The binder covered a surface of strands and loops on a Hint domain-containing protein from Bacteroidales, where exposed backbone and hydrophobic side chains lay among charged residues. It also reached the target's hydrophobic N-terminal segment.

Target sequence: MKIKTLFFTLLCLLVFNNSVRAQSSLATGTQITMANDTKKAIDEIVVGDIVLSFNIKDKVYEEDKVKSIEKIMYYRLVRVTLESGVQLTMTADYPIWAEKGWISVDPDQTSANGRNIDVKRCQIGDFVLFYNITSTDYIELSTIQGVMEPTQAYMIELEGRGTIIANGFLVGQKQ

Starting design, a 68-residue minibinder: EDLFEALENLSSEDKQPVYVLLQWLLADLERTGGDPEDIRIVQEWIERYEAHLKRYREERRRRRRGRR

Here is the predicted structure of the unmutated complex.
């Protein structure tokens, strides 16, 4: 295979990813932290559910209500894994909160989705904020992988503008 | 061949996005019945990167242990 052909194929993948569903989504089975500190799989979330949210601007935890949830099939998801073994599977544009601020696997896609925040690219070794009932901690990012099978995911929107806590990650909403 | 040289010369920051794209490409090739030689080449590059990542992670663990 010639380098020109592979680069063109990679470019086509980037174009397809950018042109279809410009919305942040989380894979089936992702555990959402609820207002009472229990967890509920995102595929079981319904409109009106009350989740735990962190408002980055005001620096407080608050309750927030699910405004909408939509199921979408994706061929192009990514999976980030922390050194603890905890994983999050999502669209590449999804911002997650780290010590250096907002990071995403594909900052260009994050910007294209109308985010007005400074988002840096995820790097191995980044310290990612992890929420647990017993602790909050920064844990090093270990791997970033492409998901190689078609996967159902969910676009979730809250009534407020805070974060969602997914598998212990603080993930950002579209502004 | 020329592709492997170009990819090997990328910085660690540039390799990570390419790794994700190659994984998606591999999945597409396997789904559509792509050329077996193309599949082998992409798999080989993925395996090289995964071996590099494993060594990098082991080095970081040693540094954390020594930093205590």
């Amino acid at each position: 295979m010639k380098i020109k052909t592979l680069f063109f194929t990679l470019l086509c993948l980037l174009v397809f990813n950018n042109s279809v569903r410009a919305q942040s989504s989380l894979a089936t089975g992702t555990q959402i932290t609820m207002a009472n500190d229990t967890k509920k799989a995102i595929d079981e979330i319904v409109v009106g559910d009350i989740v735990l949210s962190f408002n980055i601007k005001d620096k407080v935890y608050e309750e927030d209500k699910v405004k909408s949830i939509e199921k979408i099939m994706y061929y192009r998801l990514v999976r980030v894994t922390l050194e603890s073994g905890v994983q999050l599977t999502m669209t590449a544009d999804y911002p997650i909160w780290a010590e250096k601020g907002w990071i995403s696997v594909d900052p260009d896609q994050t910007s294209a989705n109308g985010r007005n925040i400074d988002v840096k690219r995820c790097q191995i070794g980044d310290f990612v904020l992890f929420y647990n009932i017993t602790s909050t901690d920064y844990i090093e990012l270990s791997t970033i992988q492409g998901v190689m099978e078609p996967t159902q995911a969910y676009m979730i929107e809250l009534e407020g503008r805070g974060t969602i806590i997914a598998n212990g990650f603080l993930v950002g909403q579209k502004q | 061949e020329d592709l492997f040289e170009a990819l090997e010369n990328l910085s660690s920051e540039d390799k990570q996005p390419v790794y994700v794209l190659l994984q998606w490409l591999l999945a597409d090739l396997e789904r559509t019945g792509g050329d077996p030689e193309d599949i082998r080449i992409v798999q080989e590059w993925i395996e090289r990167y995964e071996a590099h990542l494993k060594r990098y992670r082991e080095e970081r663990r040693r540094r954390r242990r020594g930093r205590r």

The binder's helix 2 lay across target residues Y75 to V78 and I144 to M148, while helix 3 faced target E83, I124 and E140. All structures and binding outcomes were computed rather than measured.

## Variant 1: L3P, I41L

In the starting binder, loop residue L3 rested against target I3, and I41 in helix 3 grazed target M1. Together, L3P and I41L raised predicted affinity, and both were carried forward. P3 still met target I3, while L41 brushed target L6. These small contact changes did not explain the gain.

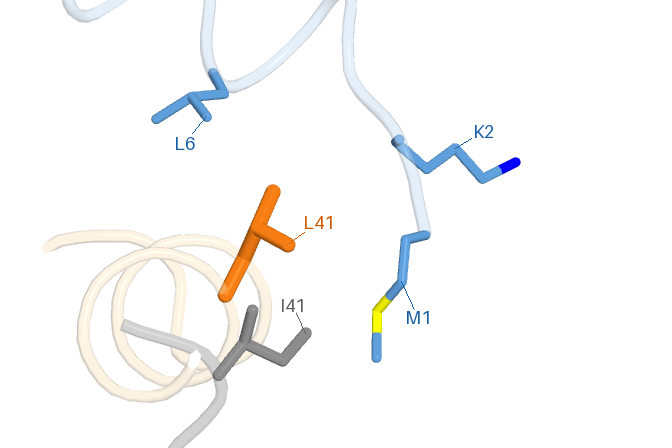
I41L near target M1, K2 and L6, with the old side chain gray, the new one orange and target residues blue. The close-ups each come from a single predicted structure, whose polar contacts are dashed; the text goes by what most predictions agree on, which may be fewer bonds.

## Variant 2: H52Y, R64N

In helix 3, H52 had no lasting target contact, and R64 formed a salt bridge with target E140. The H52Y, R64N variant was predicted to perform on par with the best design so far and was not kept. N64 hydrogen-bonded to E140, suggesting that a neutral polar partner could serve there. Binder L25 lost contact with target L10.

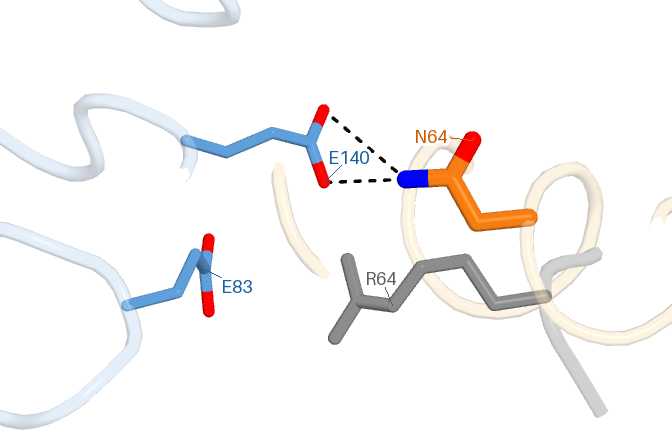
R64N with target E83 and E140.

## Variant 3: L26N, D38H

Binder L26 in helix 2 lay against target M148, while D38 in helix 3 had no regular partner. Compared with the best design so far, L26N and D38H produced looser predicted binding. N26 only skimmed M148, H38 found no partner, and the binder shifted. A polar amide probably suited methionine less well than leucine had, although neither substitution was tested alone.

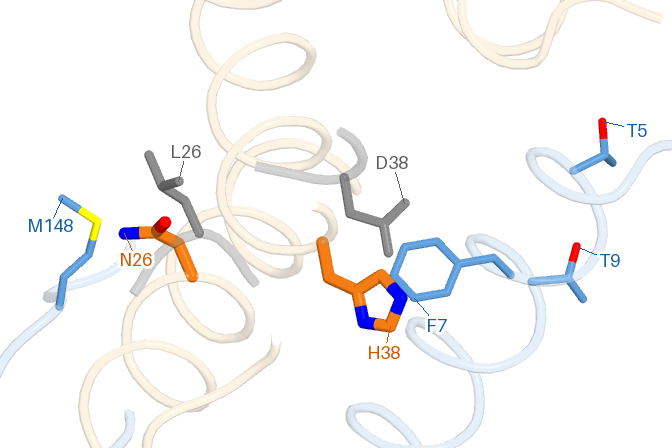
D38H and L26N with target T5, F7, T9 and M148.

## Variant 4: W24F

W24F replaced a helix 2 tryptophan that nestled against target R76, L77, V78 and G146 and hydrogen-bonded to the L77 backbone. Predicted binding was impaired. F24 retained only the R76 and G146 contacts. Phenylalanine is smaller and lacks the indole NH, so lost packing and the missing hydrogen bond were the likely causes.

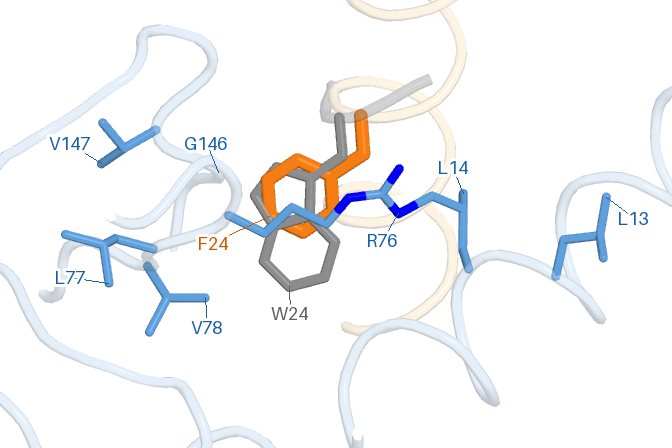
W24F with target R76, L77, V78 and G146.

## Variant 5: L21Y, D28E, R64N

In helix 2, L21 touched target L14 and D28 formed a salt bridge with target R76; in helix 3, R64 paired with target E140. L21Y, D28E and R64N greatly destabilized the modelled complex. The binder could not be placed reliably, so no new contacts could be read and no single substitution blamed.

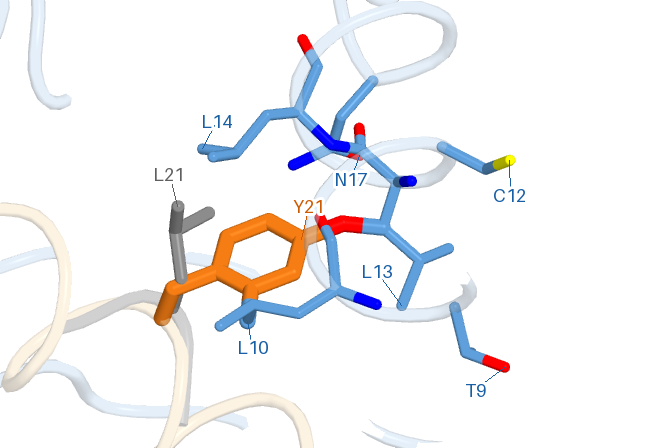
L21Y with target L10, L13 and L14.

## Variant 6: K54P

Binder K54 sat in helix 3 without a persistent target contact. K54P raised predicted affinity and was carried forward. P54 did not engage the target either, but binder P3, L7 and V20 gained contacts with target K4, F7 and I144, respectively, while binder R60 lost its salt bridge to target E140. Proline tends to bend or break helices, so it may have helped indirectly by adjusting the binder's shape.

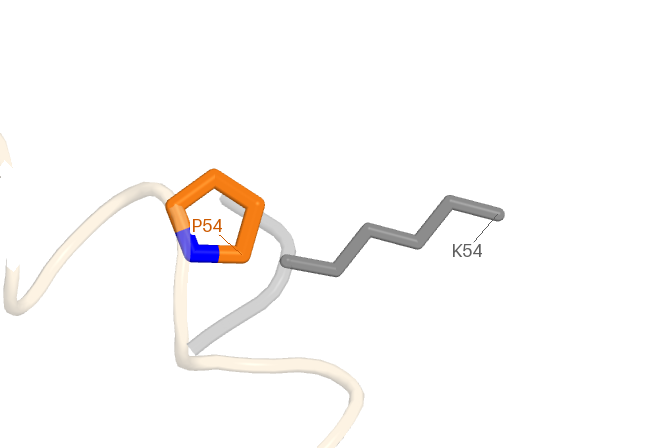
K54P, with no target residue near enough to be drawn.

## Variant 7: L21Y

In the design now carrying P54, binder L21 still leaned on target L14. The L21Y variant was predicted to perform far worse than the best design so far. No dependable binding arrangement emerged. This substitution alone was enough for the loss, perhaps because the larger, more polar ring fitted poorly beside the target's N-terminal helix in this version of the binder.

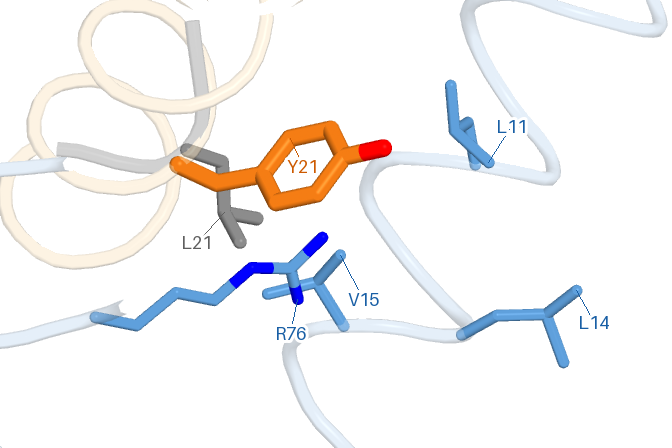
L21Y with target L11, L14, V15 and R76.

## Variant 8: L21Y, D28E

Binder L21 contacted target L14, and D28 paired with target R76. Compared with the best design so far, L21Y and D28E produced much looser predicted binding. The binder's position was again uncertain. Lengthening the acidic side chain did not offset the tyrosine, and its own effect could not be separated.

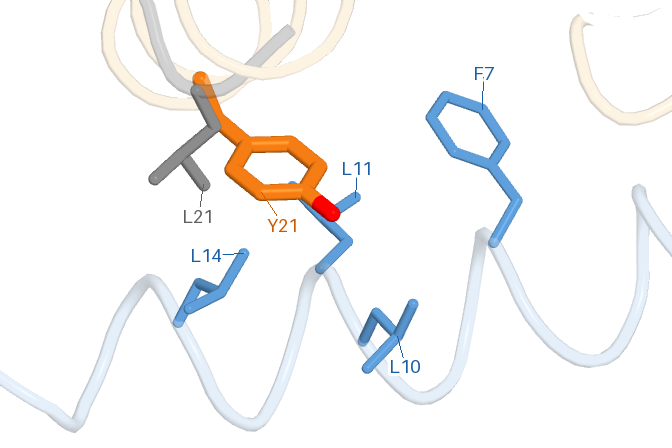
L21Y with target F7, L10, L11 and L14.

## Variant 9: V20T, L25P, R64M

V20T and L25P altered helix 2, where V20 lay along target I144, Q145 and G146 and L25 met target L10. R64M removed an arginine that engaged the target's G125 backbone, F127 and E140. Predicted binding was severely impaired, and the complex had no trustworthy geometry. A proline within helix 2 could have distorted a main binding surface, but added polarity at position 20 or lost polar bonds at 64 could also have contributed.

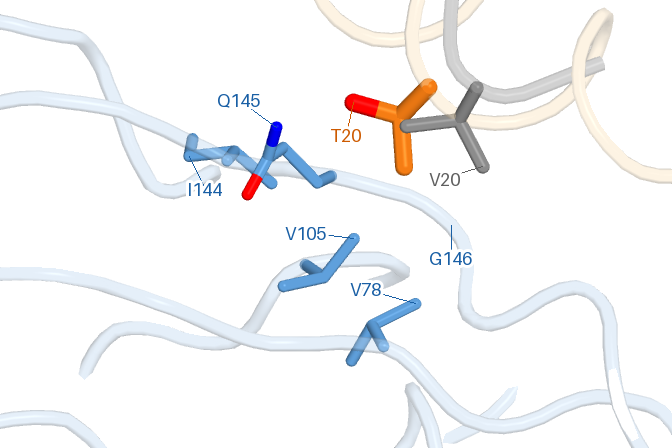
V20T with target V78, I144, Q145 and G146.

## Variant 10: L25R, R60K, R64N

Binder L25 touched target L10. R60, in helix 3, hydrogen-bonded to target Q123 and the I124 backbone but sat near the like charge of target K100. R64 engaged target G125, F127 and E140. L25R, R60K and R64N stabilized the modelled complex, and all were carried forward.

R25 had no lasting target contact, and K60 simply rested on I124. N64 hydrogen-bonded to E140 and the G125 backbone while staying against F127. The binder shifted: its E13 gained a hydrogen bond to target Q123, its Y56 met target I124, and its P3 and L22 left target K4 and F7. Binder R31 was also no longer close to target R76. Reduced repulsion there and near K100 may have helped, but the gain belonged to the substitutions as a group.

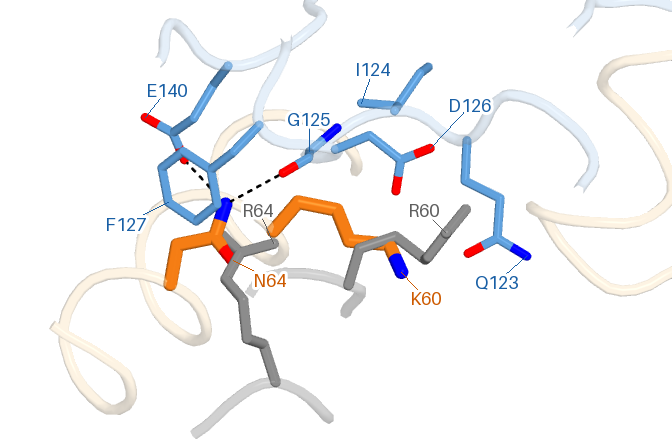
R60K and R64N with target Q123, I124, G125, F127 and E140.

## Variant 11: F4Y

Binder F4, in helix 1, made only glancing contact with target L6. F4Y left predicted affinity about unchanged and was not kept. Y4 had no consistent partner, suggesting that this ring contributed little to the interface.

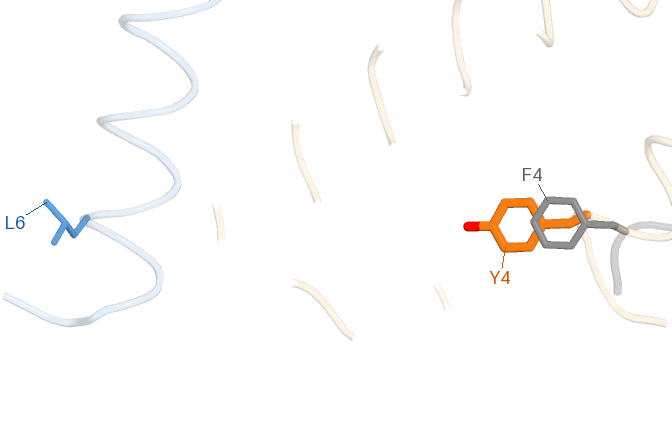
F4Y with target L6.

## Variant 12: L21Y, D28E, R63E

Binder L21 touched target L14, D28 paired with target R76, and R63 in helix 3 had no regular contact. The L21Y, D28E, R63E variant was predicted to perform on par with the best design so far, which was retained.

Y21 lay among target L10, L13 and L14, E28 preserved the salt bridge, and E63 stayed unengaged. Binder P3, L22 and L41 gained contacts with the target's N-terminal segment. The tyrosine's effect therefore appeared to depend on context. The earlier L25R, one helical turn away, or the binder's shift might have made room, although R63E was also new.

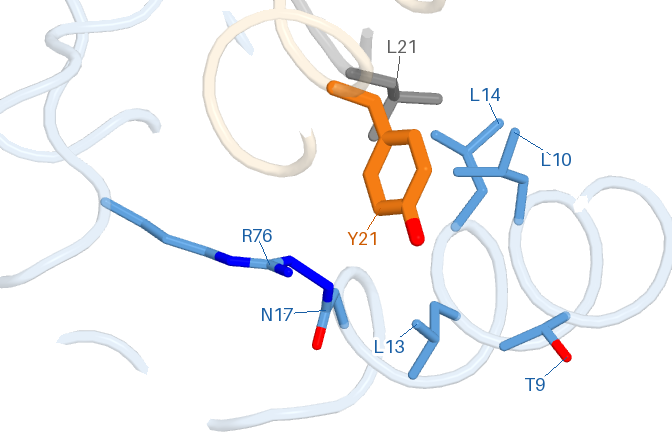
L21Y with target L10, L13, L14 and R76.

## Variant 13: L53Y, R57Y

In helix 3, L53 sat against target T143, while R57 touched target S142 and formed a salt bridge with target E83. Compared with the best design so far, L53Y and R57Y produced much looser predicted binding. Y53 lost regular contact, and Y57 moved onto target I124, which binder Y56 and K60 no longer touched. Binder Q16 also lost its hydrogen bond to the target I144 backbone. Added bulk and the missing charge probably unseated helix 3.

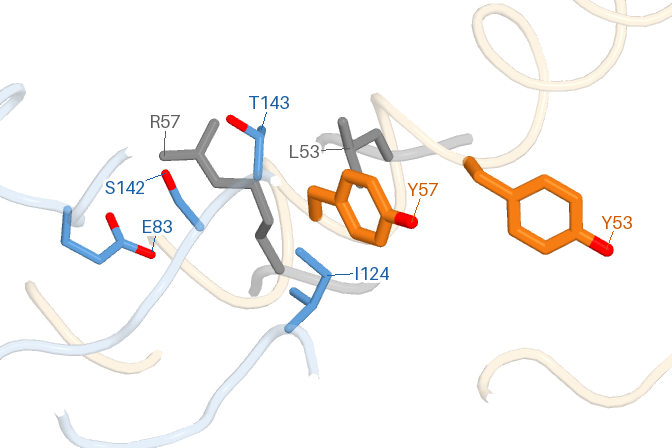
R57Y and L53Y with target E83, I124, S142 and T143.

## Variant 14: Y19S, W24Y

Y19S and W24Y changed helix 2, where Y19 covered target Q145 and W24 met target R76 to V78 and G146. A large impairment in predicted binding followed, with no reliable placement of the binder. Serine offers little packing surface, and tyrosine probably could not reproduce tryptophan's hydrogen bond to the L77 backbone. Either change could have mattered.

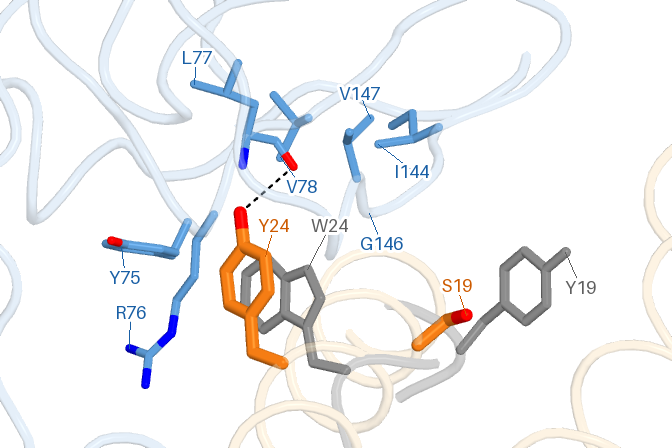
W24Y and Y19S with target R76, L77, V78 and G146.

## Variant 15: P3L, K60R

Binder P3 by now had no persistent contact, and K60 rested on target I124. Restoring the starting residues through P3L and K60R greatly destabilized the modelled complex. L3 touched target F8, and R60 bonded to target Q123, the I124 backbone and D126. However, binder E13 lost its hydrogen bond to Q123, and binder R31 and Y56 left target Y75 and I124. Arginine may have gained its contacts at its neighbors' expense, though P3L could have shared the cost.

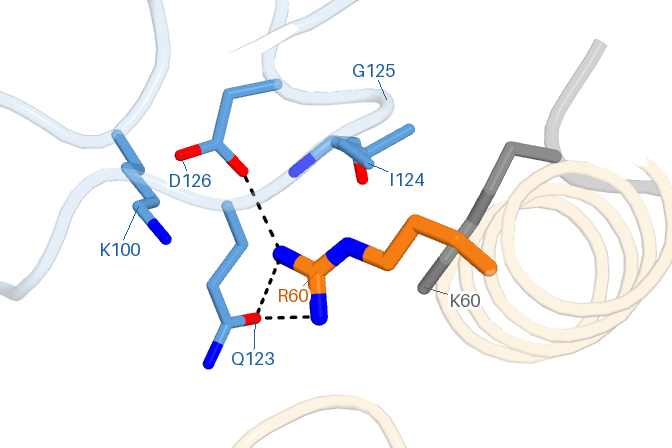
K60R with target K100, Q123, I124, G125 and D126.

## Variant 16: P3L, K60R, N64R

Binder P3 was unengaged, K60 touched target I124, and N64 met target G125, F127 and E140. P3L, K60R and N64R together lowered predicted affinity. L3 touched target M1 and I3, R64 kept the same partners as N64, and binder R57 and R61 gained polar bonds. R60 again engaged target Q123, I124 and D126, this time near target K100. Repulsion may have contributed, but it could not explain the larger loss in variant 15.

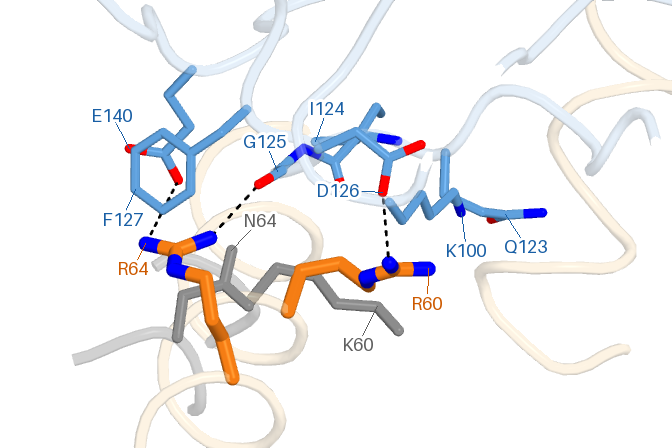
N64R and K60R with target K100, I124, D126, F127 and E140, with the old binder laid onto the new pose.

## Variant 17: K60S, R61Y, R68Y

Binder K60 touched target I124, neighboring R61 formed a salt bridge with target E83, and terminal R68 lay against target F127. The K60S, R61Y, R68Y variant was predicted to perform worse than the best design so far. S60 still met I124, Y61 hydrogen-bonded to E83, and Y68 disengaged. The binder shifted and gained polar bonds through R57 and R65, but lost the R57 salt bridge to E83, the E13 hydrogen bond and the Y56 contact. Depriving E83 of both charged partners was a plausible cause.

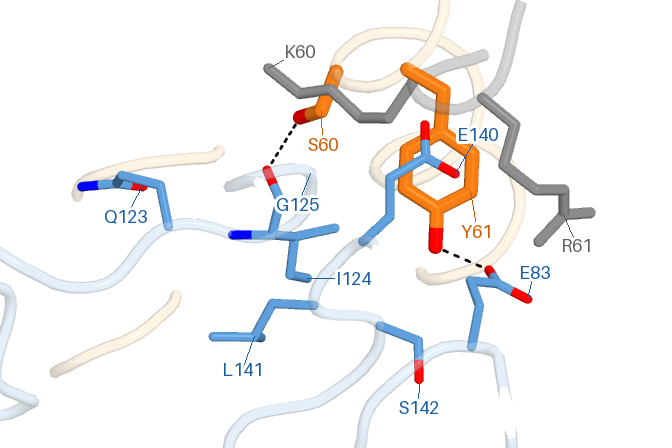
R61Y and K60S with target E83, I124, G125 and E140.

## The final design

Variant 10 was the best overall, carrying L3P, L25R, I41L, K54P, R60K and R64N. It was predicted to bind far better than the starting design, with a confidently modelled interface.

Final sequence: EDPFEALENLSSEDKQPVYVLLQWRLADLERTGGDPEDIRLVQEWIERYEAHLPRYREEKRRRNRGRR

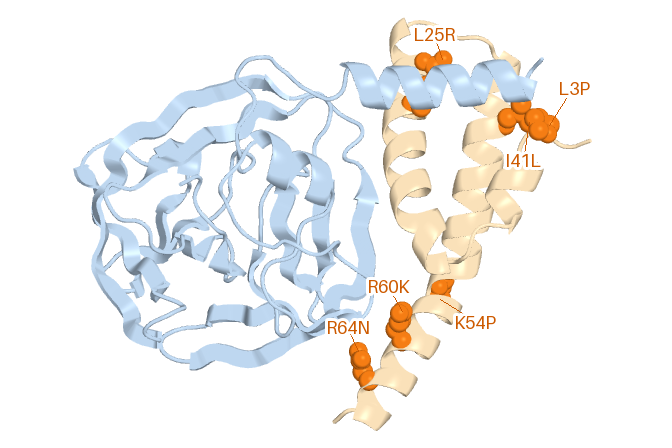
The final complex, with the target pale blue, the binder pale orange and side chains that differ from the start as orange spheres.

On binder helix 2, the predictions favored tryptophan at 24, packed against target R76 to V78 and bonded to the L77 backbone. The favored design surrounded it with hydrophobic side chains: Y19 and V20 along target Q145, L21 on target L14, and L26 and A27 on target M148. Binder Q16 and Q23 hydrogen-bonded to strand backbone, and an acid at 28 paired with target R76.

On helix 3, they favored leucine at 53, arginines at 57 and 61 for target E83, Y56 and K60 against target I124, and a hydrogen-bond donor at 64 for target G125 and E140. Proline at 54 helped without a direct contact.

The predictions disfavored a smaller ring at 24 and tolerated tyrosine at 21 in only one setting. Judged only from combined substitutions, they also disfavored polar residues at 20 or 26, proline at 25, tyrosines at 53, 57 or 61, and restoring L3 with R60. Extra contacts at one position did not ensure better predicted binding.